# Fitting a nanobody to the loops of a PAAR protein

A site made mostly of loops poses an awkward chemical problem. Its exposed hydrophobic side chains need covering, yet any backbone group buried along with them needs a hydrogen-bond partner. Here that surface belonged to a PAAR domain-containing protein from Vibrio, and the binder was a nanobody. All structures and binding outcomes below were computed, and none was measured.

Target sequence: MSRSVITKGCKTTTGGMVLSGVSNLPLFHSPITQIGTQATCPACKKGIGTIEPLEPVPFTVDHVQAALEGDIVACGCPKGSNTVIANSQSMTVSKQSNGHITVFEPTR

Starting nanobody: QVQLVESGGGSVQAGGSLRLSCAASGVLSNLIGMGWFRQAPGKQREFVAAIRASTGRTYYADSVKGRFTITRDNAKNTMYLQMDSLKPEDTAVYYCNALILDPSANLSFYWGQGTQVTVSS

Numbering runs sequentially along each chain, without an antibody scheme. Every edit was to the binder, and each design was built on and compared with the best so far, called the reference.

## Design 1: R52W/Y59Q

In CDR2, R52 hydrogen-bonded to the backbone of target L27, P106 and R108, while Y59 lay against target L27. In the prediction, R52W/Y59Q behaved as a binder about equivalent to the reference, which stayed.

W52 covered target L27, F28, M91, E105 and P106, and Q59 only grazed L27. The new packing may have offset the lost hydrogen bonds.

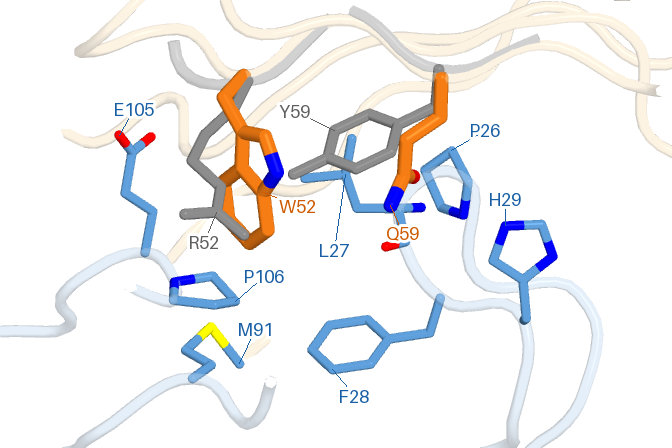
R52W/Y59Q near target L27, F28 and M91, with old side chains in gray, new ones in orange and target residues in blue. Dashes in these pictures mark polar contacts in a single prediction; only those that persist from model to model count as bonds in the text.

## Design 2: I32V/G33E/L107I

In CDR1, I32 touched target F28, M91 and E105, and G33 brushed target L27. CDR3's L107 met target F59, V61 and M91. The predicted outcome for target engagement was a loss, and the edits were dropped.

E33 gained a hydrogen bond to the target's L27 backbone, but V32 made only glancing contacts and I107 lost M91. Thinner hydrophobic coverage probably outweighed the gain.

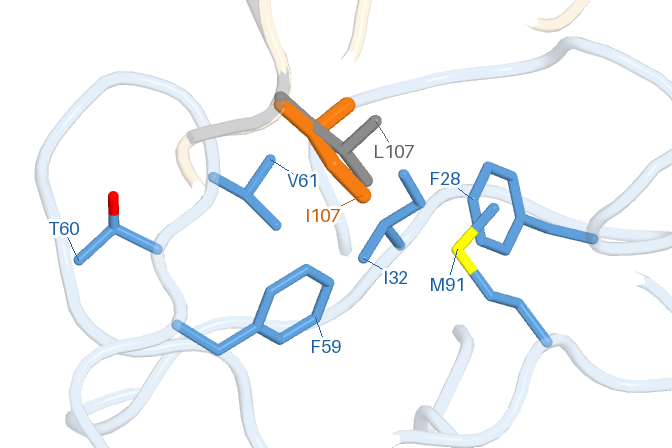
L107I beside target F59, V61 and M91.

## Design 3: S54N/T55D/L107F

In CDR2, S54 hydrogen-bonded to target E105 and T55 had no steady partner. L107 sat against target F59, V61 and M91. With these edits, the modelled interaction was reinforced, and this became the reference.

N54 kept the bond and added packing against E105, while D55 skimmed target T107. F107 gave up F59 but reached target V5, I32 and V93. Either region could have supplied the gain.

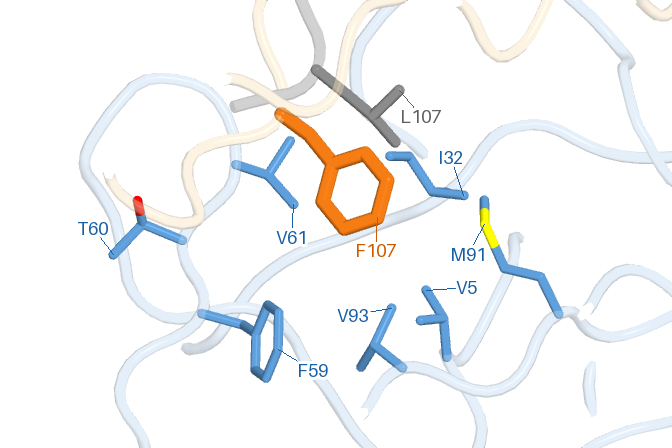
L107F among target V5, I32, V61, M91 and V93.

## Design 4: R57T/F107W/F109N

CDR2's R57 hydrogen-bonded to target H29 and Q89. F107 occupied its hydrophobic patch, and nearby F109 covered target V22, S23, L25 and I32. The model expected binding to fall sharply, so the reference stood.

No reliable complex emerged. Tryptophan may have been too bulky, or asparagine too polar for this greasy surface.

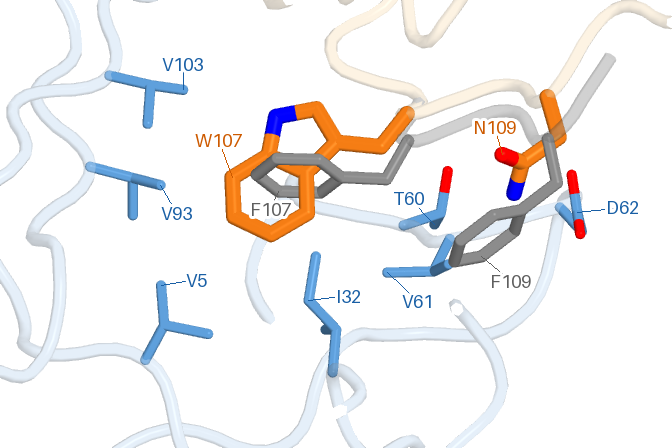
F107W/F109N near target V5, I32, V61 and V93.

## Design 5: L101W/F109L

CDR3's L101 touched target F59, I101 and V103, and F109 spanned target V22, S23, L25 and I32. Once the edits were made, the predicted interaction was badly undermined, and they were discarded.

The binder shifted, leaving W101 with only target I101 and L109 with only L25. Keeping both residues hydrophobic was not enough, which suggests that shape mattered too.

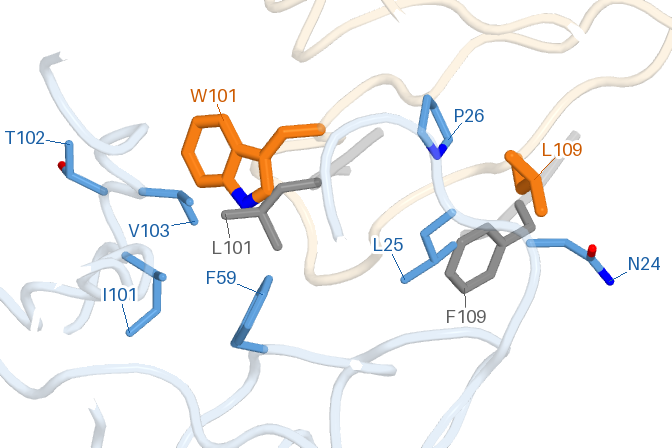
L101W/F109L near target L25, F59, I101 and V103.

## Design 6: R57E/N106D/F107L

R57 bonded to target H29 and Q89. In CDR3, N106 hydrogen-bonded to target T60 and the backbone of D62 and H63, and F107 reached target V5 and V93. My read of the prediction: probably a gain in affinity. All three edits were carried forward.

E57 now lay against target R108, where a negative charge plausibly suited the arginine. D106 preserved the asparagine's bonds, and L107 regained target F59 while letting go of V5 and V93. Phenylalanine was evidently not essential there.

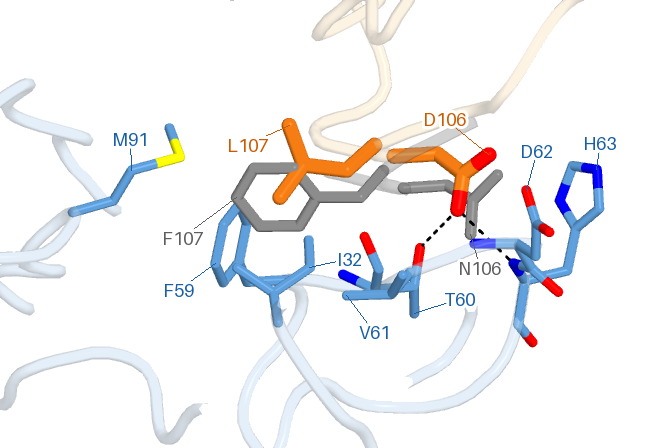
N106D/F107L beside target F59, T60, V61, D62 and H63.

## Design 7: G33L/A105Q/L107Y

G33 skimmed target L27. CDR3's A105 touched target F59 and I101, L107 met target I32, F59, V61 and M91, and both paired with the target's backbone. The variant behaved as a severely compromised binder in the model and was set aside.

It could not be placed with confidence. Every edit added bulk, so crowding was a plausible cause.

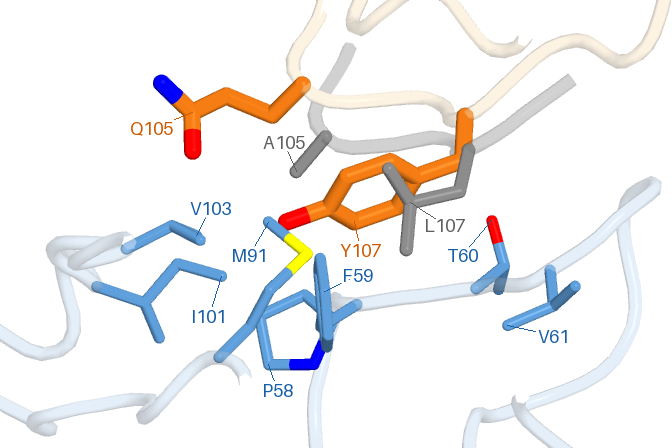
A105Q/L107Y overlaid on the earlier pose, near target F59, V61, M91 and I101.

## Design 8: N54S/F109Y

N54 rested against target E105 and bonded to the P106 backbone, while F109 covered target V22, S23, L25 and I32. The computed outcome was a large loss, leaving the reference unchanged.

S54 hydrogen-bonded to E105, as it had originally. Y109 kept V22 and found target N24, but lost S23, L25 and I32. I suspect the hydroxyl pulled the ring off its hydrophobic seat, though that edit was not tested alone.

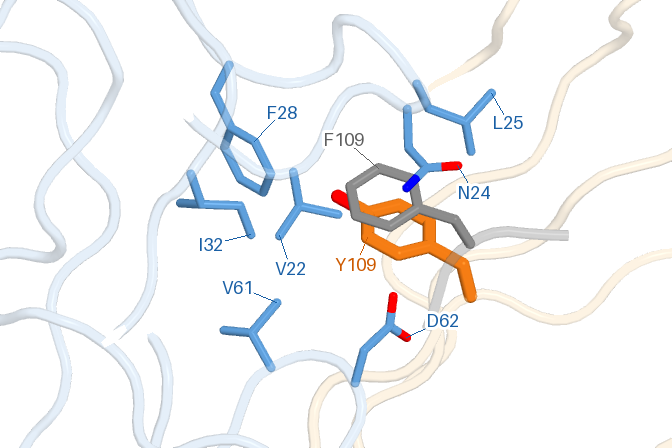
F109Y near target V22, N24, L25 and I32.

## Design 9: D55S/E57Y/D106T

D55 and E57 both met target R108, with D55 making backbone hydrogen bonds. D106 engaged target T60, D62 and H63. Owing to these edits, the predicted interaction was greatly weakened, and none was kept.

Y57 still touched R108, but S55 lost it, and T106 retained only its bond to T60. Removing the acids near the arginine may have compounded the lost hydrogen bonds.

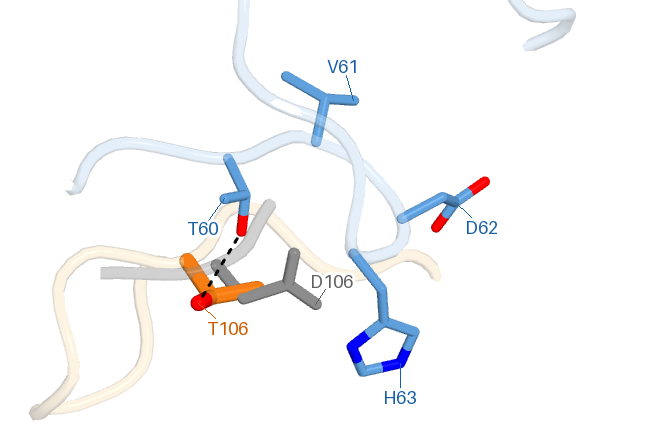
D106T beside target T60, D62 and H63.

## Design 10: I32V/G33A/N97D

Binder I32 contacted target F28, M91 and E105. G33 and CDR3's N97 lightly touched target L27 and L25, respectively. The model expected binding to drop steeply, and the reference held.

V32 lost F28, A33 made only faint contacts, and D97 pressed against L25. A charge beside leucine could be costly, though these modest contact changes did not fully explain so large a drop.

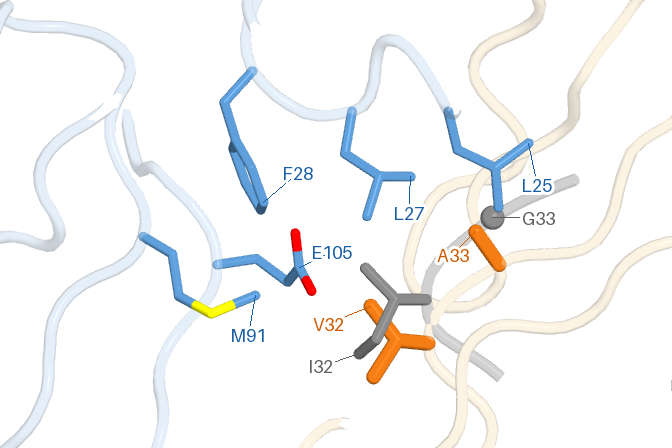
I32V/G33A near target L25, L27, F28 and M91.

## Design 11: N30F/Y59F/L101N

CDR1's N30 hydrogen-bonded to target E105. Y59 lay along target P26, L27 and H29, bonding to that loop's backbone, and L101 touched target V103. Once edited, the binder was predicted to interact far more weakly, so it was dropped.

F30 found no steady partner, binder F59 kept only L27, and N101 remained against V103. Lost hydrogen bonds probably contributed, although Y59 had been replaceable in design 1, when it made fewer contacts.

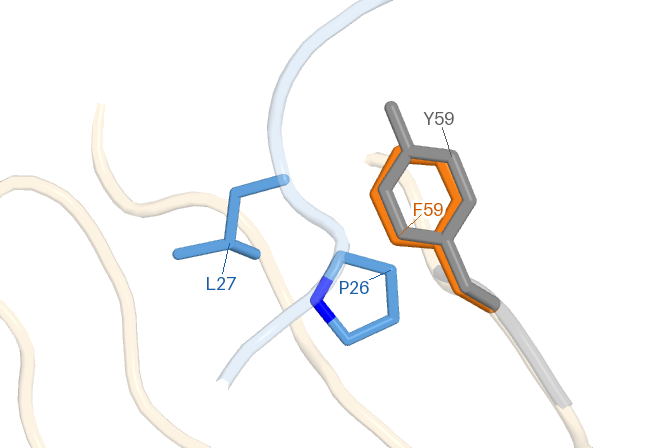
Y59F near target P26 and L27, with the old binder overlaid on the new pose.

## Design 12: A53W/S108Y

CDR2's A53 had no steady target contact, and CDR3's S108 just grazed target D62. My read of the model: probably higher affinity. This became the reference.

Y108 settled against target H63, while W53 still had no stable partner. Binder N97 gained a bond to target S23, though A105 and D106 lost some backbone bonds. The tyrosine's packing was the more obvious explanation, but an indirect effect of W53 remained possible.

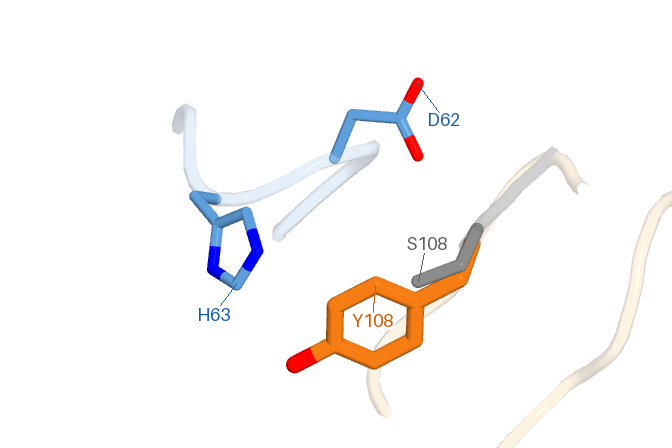
S108Y beside target D62 and H63.

## Design 13: G33N/L101V/D106V

G33 brushed target L27, L101 met target V103, and D106 hydrogen-bonded to target T60. The variant was modelled as a heavily compromised binder and was not retained.

No trustworthy pose was found. Valine's side chain could not reproduce the aspartate's hydrogen bonds, and asparagine may have crowded position 33.

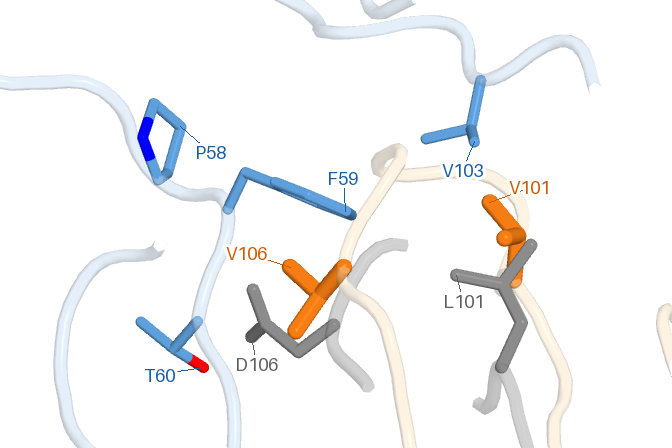
L101V/D106V near target F59, T60 and V103.

## Design 14: G33I/G35K

These CDR1 glycines lay just within reach of target L27 and L25, respectively. The predicted outcome was a major loss, and both glycines stayed.

The model gave no dependable arrangement. Their light contacts may have marked a close fit with little room for side chains.

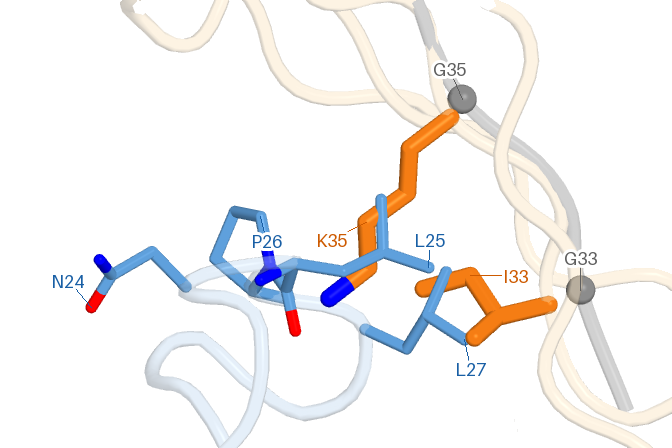
G33I/G35K overlaid on the earlier pose, near target L25, P26 and L27.

## Design 15: G35L/I51L/L101R

G35 skimmed target L25, CDR2's I51 skimmed target L27, and L101 rested on target V103. With these edits, the computed interaction was deeply undermined, so the reference remained.

The binding mode was unresolved. Leucine might have crowded the target's L25 loop, and arginine seemed a poor partner for valine.

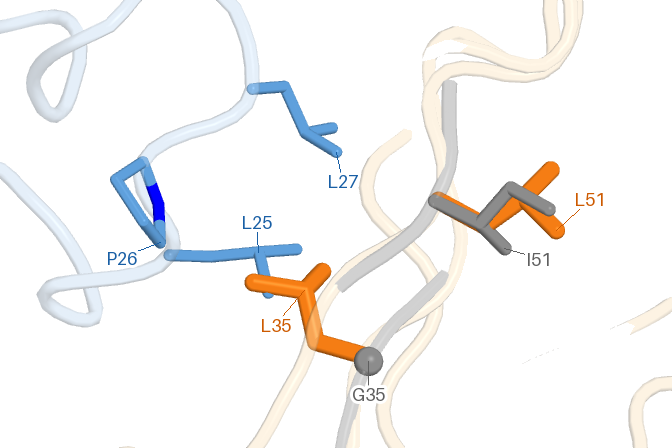
G35L/I51L overlaid on the earlier pose, near target L25, P26 and L27.

## Design 16: G35D/Y59R/A105V

G35 bordered target L25, Y59 lined target P26, L27 and H29, and A105 touched target I101. The model expected binding to fall a long way, and the edits were rejected.

No convincing complex formed. New charges beside a largely hydrophobic loop were one possible cause.

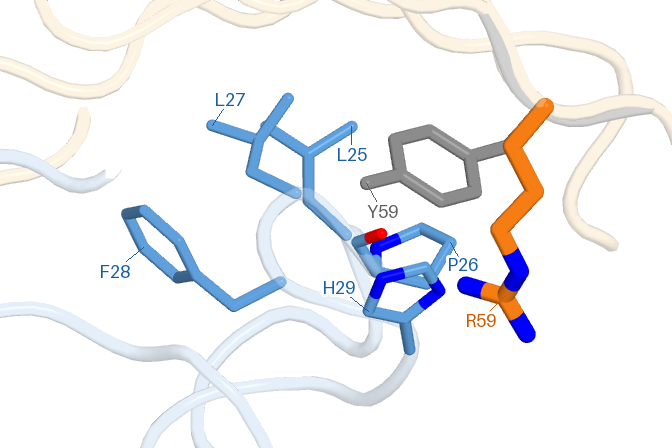
Y59R overlaid on the earlier pose, near target P26, L27 and H29.

## What this target wants

Design 12 was the overall best, with a confidently modelled interface and far better predicted binding than the start. It carried A53W/S54N/T55D/R57E/N106D/S108Y.

Final nanobody: QVQLVESGGGSVQAGGSLRLSCAASGVLSNLIGMGWFRQAPGKQREFVAAIRWNDGETYYADSVKGRFTITRDNAKNTMYLQMDSLKPEDTAVYYCNALILDPSADLYFYWGQGTQVTVSS

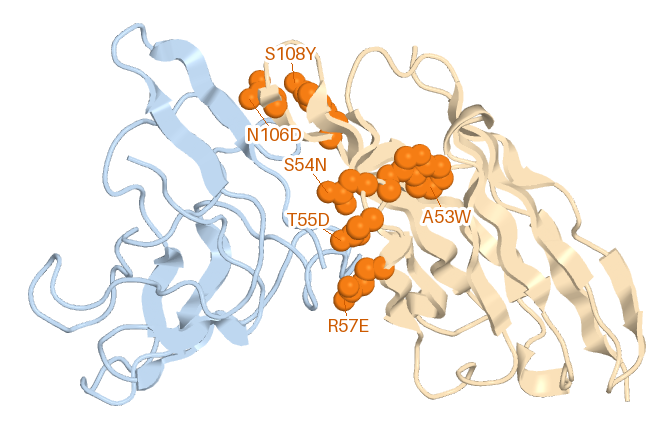
The final complex, with the target pale blue, the binder pale orange and side chains changed from the start as orange spheres.

The predictions favored a well-fitted hydrophobic center. In CDR3, that meant leucine or phenylalanine at 107 against target V61 and M91, with its backbone paired to T60 and D62. It also meant phenylalanine at 109 over target V22, L25 and I32, and leucine at 101 against target V103. Binder I32 covered target F28 and M91, while binder F37, F47 and Y59 lined the target's N24 to H29 loop.

At the rim, they favored matched polar groups: binder N30 and N54 by target E105, acids at 55 and 57 by target R108, and aspartate or asparagine at 106 bonding to target T60. Tyrosine at 108 suited target H63.

Every design that replaced binder G33, G35, L101 or F109, or shortened I32, had weaker predicted binding. Since edits always came in groups, none of these was proven responsible alone. Still, the predictions favored leaving the glycines unfilled and keeping new charges off the hydrophobic center.